# Binding a hydrophobic patch on a DUF4913 protein

The surface covered by the binder was a largely helical patch, rich in methionine and aromatic side chains and bordered by positive charges. It belonged to a DUF4913 domain-containing protein from Micromonosporaceae, and the binder was an 80-residue helical miniprotein. All structures and binding effects described here were predicted by computation, with no experimental measurement.

Target sequence: MTGDLRPDELPSVVAALQTQVAELTQRLDDQAPTVLTQQAGTLKFPTVEAWVHGMFLPMFGWRVDGQRWHWCPQWWRHAEAIWRLETLWRSWEAARLIATGMSNWSVELDRQLRELLGEDGPFRQCRAAEDDRDARHAELPPAAAEPAPEGWWD

Starting binder sequence: SEDEEIIEALIDALDDPDAADDFELLMEVAPAILLGGVLSDELYEKLEEKIDEYAEKHNDENSKKAKKALDTLKNIFAPD

Computed backbone of the complex, before any changes:
Amino acid sequence: MTGDLRPDELPSVVAALQTQVAELTQRLDDQAPTVLTQQAGTLKFPTVEAWVHGMFLPMFGWRVDGQRWHWCPQWWRHAEAIWRLETLWRSWEAARLIATGMSNWSVELDRQLRELLGEDGPFRQCRAAEDDRDARHAELPPAAAEPAPEGWWD
Amino acid sequence: SEDEEIIEALIDALDDPDAADDFELLMEVAPAILLGGVLSDELYEKLEEKIDEYAEKHNDENSKKAKKALDTLKNIFAPD
């Protein structure tokens, strides 16, 4: 590793470290019990909403630009967003207590940020308030499905 | 150790003469500290210094975002 790291190299350095930790963690996980239930009574943020306001948005929300990255001020009206943020919050609470946990969490974070905030995510038709436009919550209709013909499952 | 190398690299990035004018750099360092899982007093204090310098010069919405990120780090690493 070089000692002269530029800011645009931060994601690459983090990714390389994540790979090394993932290999070691897999070797340990082959022998270790699940750790998620060990710390349920000691939460830094008691709810996903507290975590969104107190950690997620302050740390990662600055990238929202309404072009490549989208956010909805009423994020809790999107079932997919609730699930993804709940998953991130719960895994973050576990990961922060483990020496290598944040490296593993950062891999899941990168995946979830793209799915949640990206151009194809649940917020793609939403926007935050702007000087000349109010905030807007919008959802796409659910995908349709036809019932199977009678007897199809026989 | 690999933690020490990352901390040194982040400090070196913040030592750039233009760092206190580079909002994106400042906002990328805060998550890097979080994701590294290690609070270095030196790195935190350097980041605080640069954010304070940015805020004195600009006093804008980005200044508020940077200070919020710094406060968030302090809260996350505070004792439970």

The binder's second helix lay across target M55, M59, F60 and W62 and reached W105. Its fourth helix covered target P58, M59 and W92, and its tail ran beside target K44 and R96. Each mutant was made from, and compared with, the current lead, initially the starting design.

## The helices over target M59 and W62

The first mutant changed E to A at position 2, A to N at position 69 and T to W at position 72. Binder E2 had no lasting contact, A69 grazed target P58 and M59, and T72 rested against both. Predicted binding was greatly reduced, and no reliable binding mode emerged. Tryptophan may have been too large for the space threonine occupied, although its effect was not isolated.

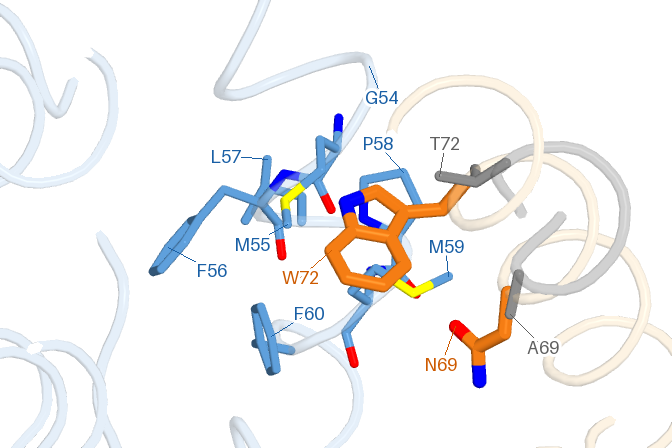
Binder edits T to W at position 72 and A to N at position 69 are overlaid on the lead's pose near target P58 and M59, with old side chains gray, new ones orange and target residues blue. Only one of the repeated predictions is pictured each time, with dashes for its possible hydrogen bonds; the discussion ignores those that don't recur across predictions.

Another mutant combined L to S at position 35, A to E at position 69 and L to Y at position 73. Binder L35 had touched target W105, S106 and L109, while L73 met target M59 and A69 skimmed P58 and M59. The modelled interface deteriorated sharply, leaving the binder's placement uncertain. All these edits added polarity beside a mostly nonpolar surface, a plausible cause.

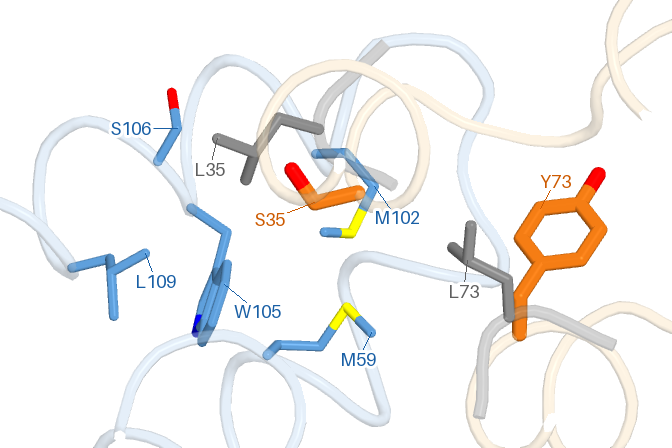
L to S at position 35 and L to Y at position 73 are overlaid on the lead's pose beside target M59, W105 and L109.

M to L at position 27 and E to Q at position 28 altered residues lying against target W62, with E28 also forming a salt bridge to target R63. The pair was predicted to diminish binding greatly. New contacts could not be assigned, but glutamine lacks the charge for that bridge, and branched leucine may fit the ring less well than flexible methionine.

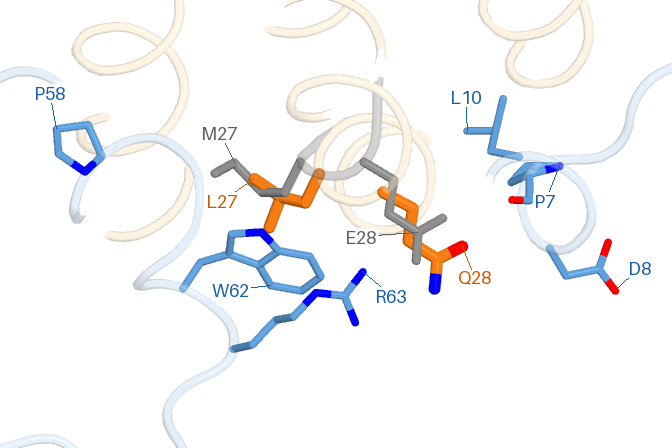
M to L at position 27 and E to Q at position 28 are overlaid on the lead's pose near target W62 and R63.

## The charged rim

E to K at position 5 accompanied L to I at position 73 and D to K at position 80. Binder E5 had no regular partner, L73 touched target M59, and D80 lay against target T42 while forming salt bridges with K44 and R96. The modelled interaction got weaker. I73 still met target M59 and K80 leaned on target K44, but the bridges were gone. The binder shifted, bringing T72 onto target M55 while A30 lost target M59 and L34 lost both methionines. Reversing a charge beside basic residues probably contributed.

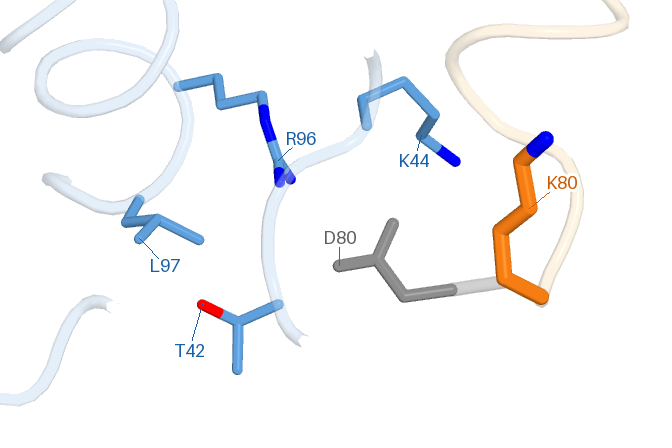
D to K at position 80 is shown with target T42, K44 and R96.

The next edits were E to V at position 2, A to Y at position 13 and D to E at position 80. Of the original residues, only D80 engaged the target, at T42, K44 and R96. This mutant was less likely to bind, by the model, and had no dependable pose. Its tail kept the negative charge, so either glutamate's extra length or the first-helix edits may have been responsible.

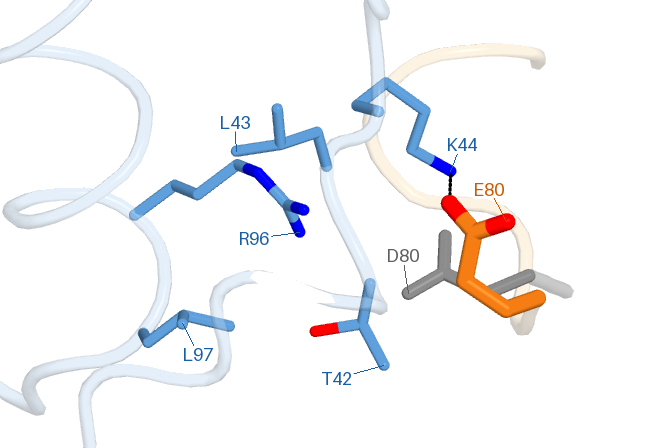
D to E at position 80 appears beside target K44 and R96.

E to D at position 2 and E to A at position 5, both outside the interface, were joined by E to V at position 28, where glutamate had met target W62 and R63. Predicted binding was reduced. The new contacts were uncertain, though valine could not have preserved the salt bridge. The starting design remained the current lead.

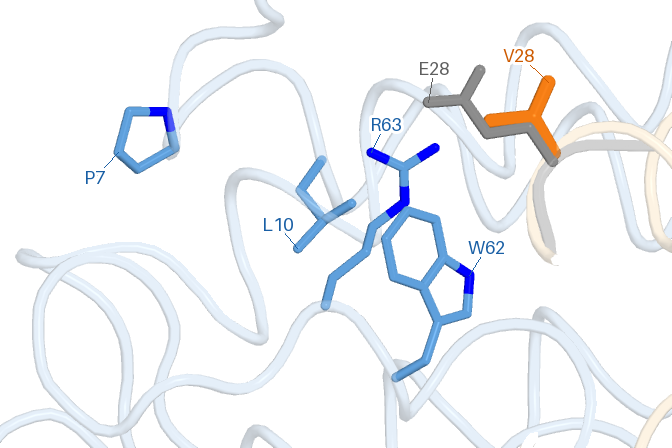
E to V at position 28 is shown near target W62 and R63.

## The target's K44 loop and the binder's supporting helices

One mutant paired A to G at position 20 with N to F at position 75. Binder A20 sat in a loop without a stable target contact, and N75 made a backbone hydrogen bond to target K44. Predicted binding was improved, and this mutant became the current lead, carrying both edits forward. F75 kept the hydrogen bond and laid its ring against target K44 and F45, while binder L34 gained contact with target F60. The added nonpolar packing was the likeliest explanation, though a contribution from glycine could not be excluded.

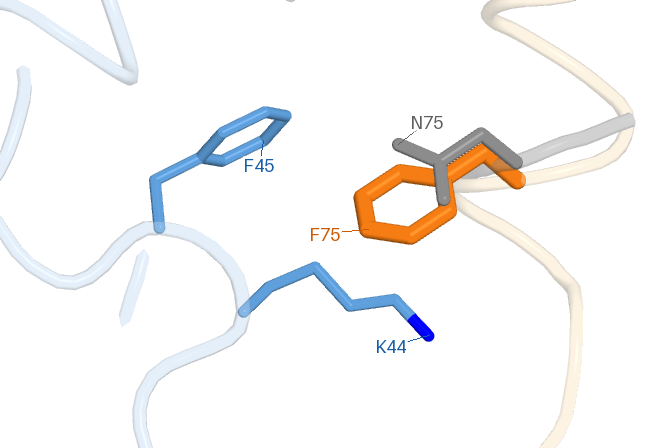
N to F at position 75 is shown with target K44 and F45.

A to G at position 32, I to V at position 51 and D to N at position 52 all involved residues without persistent target contacts. The modelled interaction became much weaker, with no settled pose. Contacts did not explain this; glycine and the smaller valine might have loosened the binder's own helical bundle.

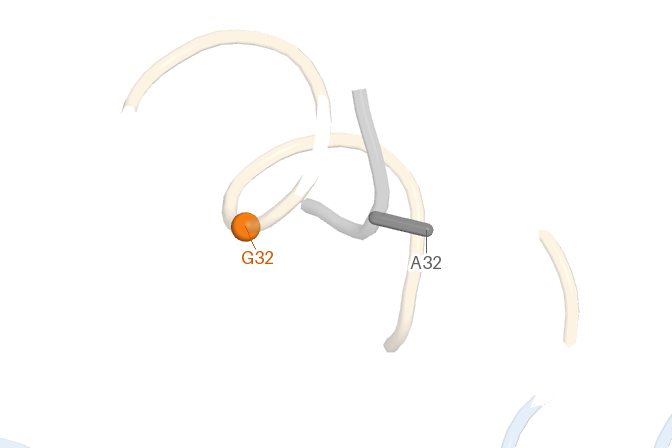
A to G at position 32 is overlaid on the lead's pose, with no target residue near enough to draw.

## The central patch and its flanks

Along the second helix, E to R at position 28 came with L to F at position 34 and L to E at position 35. In the current lead, E28 touched target W62, L34 covered target M55, M59 and F60, and L35 met target W105 and S106. Predicted binding fell steeply, and the binder could not be placed reliably. Possible causes included repulsion from target R63, crowding at position 34 and a charge replacing a hydrophobic contact at position 35.

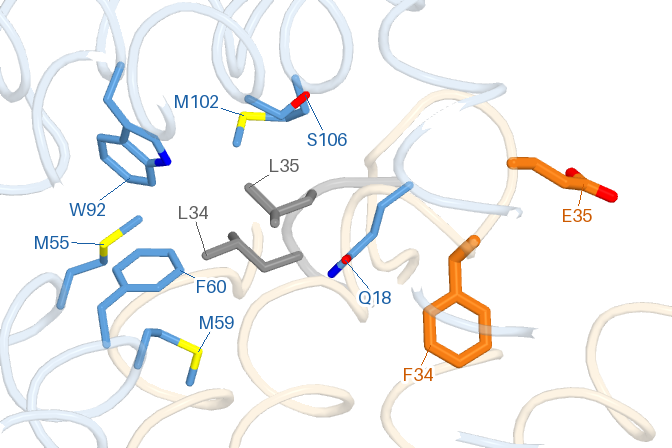
L to F at position 34 and L to E at position 35 are overlaid on the lead's pose near target M55, M59, F60 and S106.

A to M at position 30 was tested with A to I at position 78. Binder A30 only brushed target M59, whereas A78 formed a backbone hydrogen bond with target K44. By the model, the mutant was far less likely to bind. Its contacts were unresolved, but either site may have lacked room for a larger side chain.

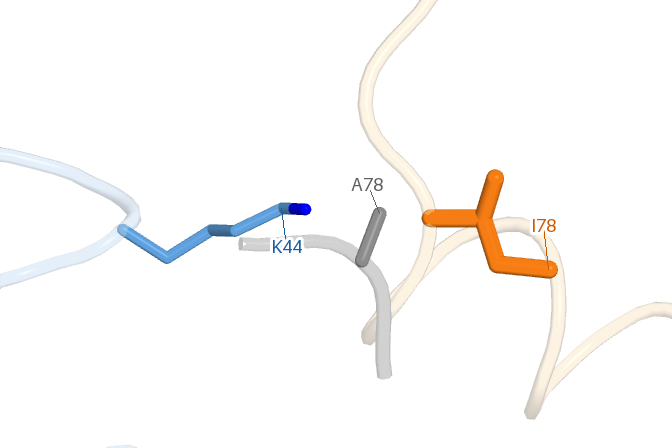
A to I at position 78 appears beside target K44.

A further mutant carried A to N at position 13, E to F at position 28 and A to L at position 78. Binder A13 lay outside the interface, E28 rested on target W62, and A78 bonded to target K44. The modelled interface deteriorated severely and no clear pose remained. Losing the acid near target R63, or enlarging the tail residue, could have accounted for this.

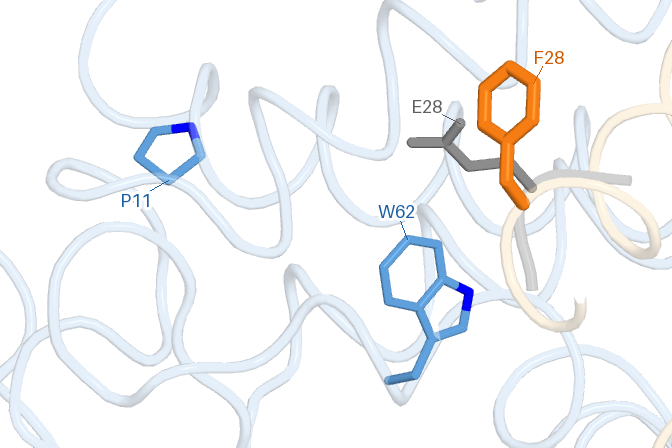
E to F at position 28 is shown with target P11 and W62.

In the binder's loops, D to I at position 16 was combined with P to S at position 79. D16 had no consistent target contact, and P79 only just reached target K44. These edits were predicted to diminish binding substantially. No trustworthy pose was available to explain why, although removing proline might have made the tail more flexible.

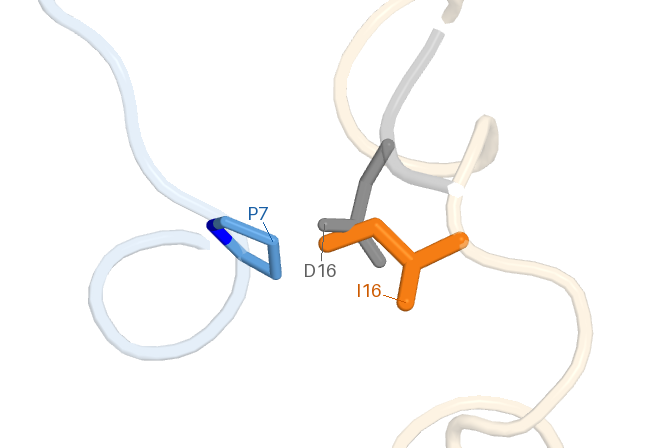
D to I at position 16 is overlaid on the lead's pose near target P7.

## The fourth helix and tail

F to W at position 23, L to F at position 73 and F to Y at position 75 were made together. Binder F23 had contacted target W62, L73 target M59, and F75 target K44 and F45. Predicted binding was much reduced, with the bound arrangement left unclear. Each edit enlarged a contacting side chain, which suggested crowding without identifying where.

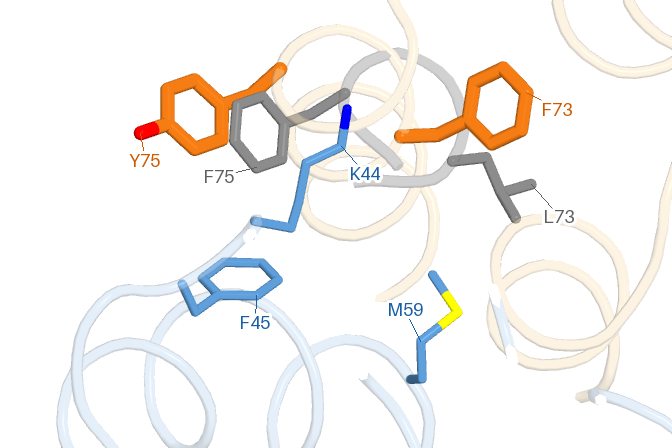
L to F at position 73 and F to Y at position 75 are overlaid on the lead's pose beside target K44, F45 and M59.

F to N at position 75 was then paired with A to I at position 78. Both old residues made backbone hydrogen bonds to target K44, and F75 also lay against target K44 and F45. The modelled interaction got far weaker. N75 retained only its hydrogen bond, I78 had no lasting contact, and binder D80 lost its salt bridges to target K44 and R96. Binder P31 and L35 gained contacts with target M59 and L109, respectively, which apparently could not offset the missing ring and loosened tail.

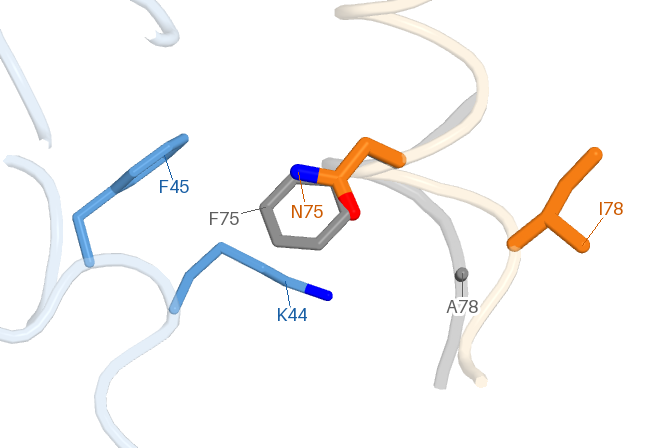
F to N at position 75 and A to I at position 78 are shown with target K44 and F45.

Another combination was P to W at position 31, G to A at position 37 and I to F at position 76. Binder P31 sat against target F60, G37 had no regular partner, and I76 fitted against target M55 and W92. A large drop in predicted binding followed, without a credible pose. The larger rings may have overfilled their sites, or the loop may have needed glycine's flexibility.

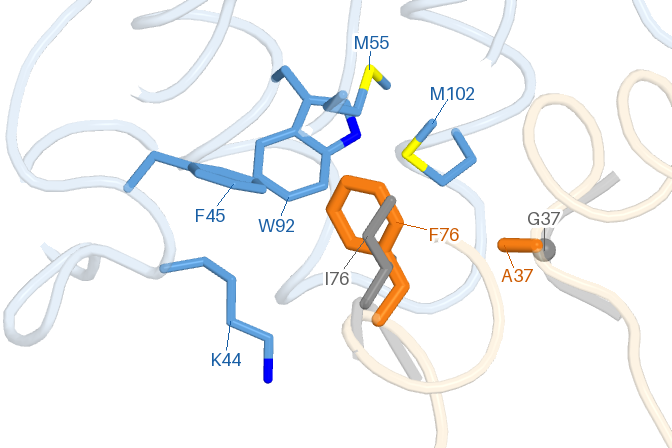
G to A at position 37 and I to F at position 76 are overlaid on the lead's pose near target M55, W92 and M102.

## The periphery and the surface around target F60

E to Q at position 5 and D to N at position 12 neutralized first-helix acids that had no stable target contacts. The modelled interface deteriorated greatly, and the binder's position was ill defined. The contacts offered no explanation.

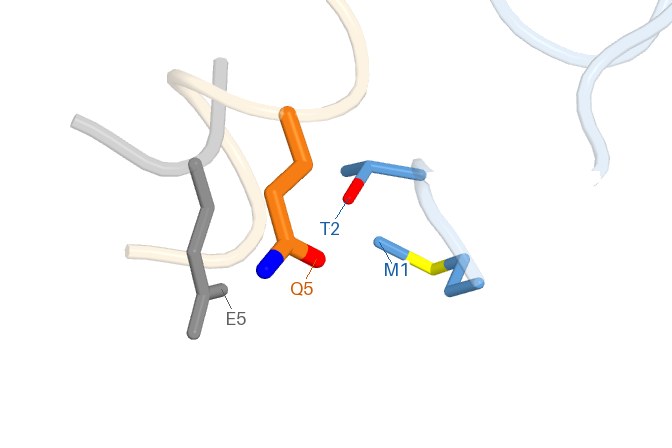
E to Q at position 5 is overlaid on the lead's pose near target M1 and T2.

A to F at position 9 and A to V at position 13, both outside the interface, accompanied L to P at position 35, where leucine had touched target W105 and S106. The model made this mutant much less likely to bind and gave it no secure placement. Proline may have both removed leucine's packing and distorted the second helix.

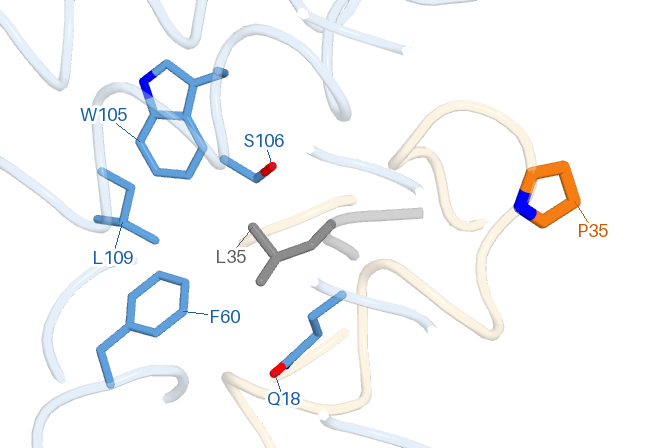
L to P at position 35 is overlaid on the lead's pose beside target W105, S106 and L109.

P to V at position 31 was combined with K to I at position 50 and N to Q at position 59. Binder P31 had rested on target F60, while binder K50 and N59 had no sustained target contacts. The edits were predicted to boost binding greatly, and all were kept in the new lead. V31 touched both target M59 and F60, whereas binder I50 and Q59 stayed out of the interface. Valine probably filled the hydrophobic site better and restored a backbone amide hydrogen to the helix, although the other edits may have helped indirectly.

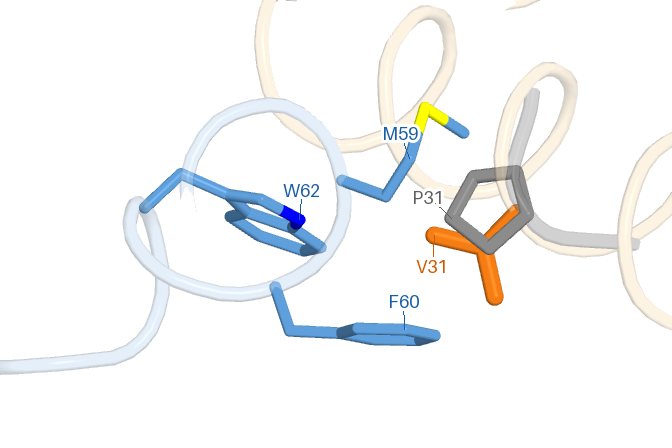
P to V at position 31 is shown with target M59, F60 and W62.

## The interface as a whole

That mutant was the best design overall, with predicted binding greatly improved over the start and a confidently modelled interface. It differed from the starting binder by G20, V31, I50, Q59 and F75.

Final binder sequence: SEDEEIIEALIDALDDPDAGDDFELLMEVAVAILLGGVLSDELYEKLEEIIDEYAEKHQDENSKKAKKALDTLKFIFAPD

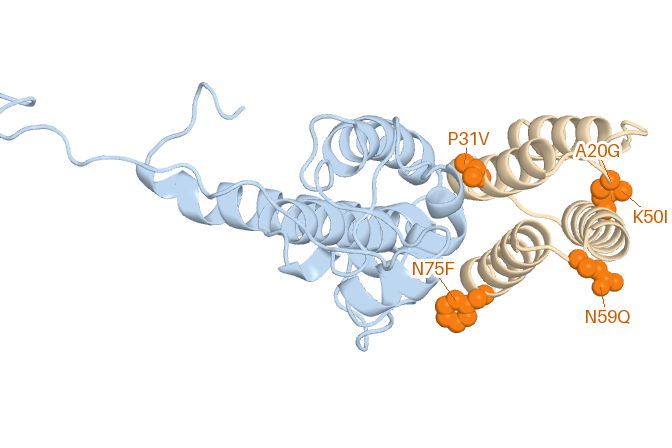
The whole final complex is shown with the target pale blue, the binder pale orange and side chains that differ from the start as orange spheres.

The predictions favored a centre of medium-sized hydrophobic side chains: binder V31 and L34 over target M59 and F60, L35 against target W105, L73 on target M59, and I76 against target M55 and W92. Compact binder T72 sat over target M55, P58 and M59. On one flank, binder F23, M27 and E28 met target W62, with the acid pairing with target R63. On the other, the favored arrangement was phenylalanine at binder position 75 against target K44 and F45, a small residue at 78 bonding through the backbone to target K44, and aspartate at 80 pairing with target K44 and R96.

The predictions disfavored mutants with large aromatics at binder positions 31, 34, 72, 73 or 76, polar residues or proline at 35, bulk at 78, or replacements for E28 and D80. Because edits always came in groups, these preferences remained inferences. Some mutants edited only outside the interface also lost much predicted binding, so the binder's supporting helices and loops could not be treated as free to vary.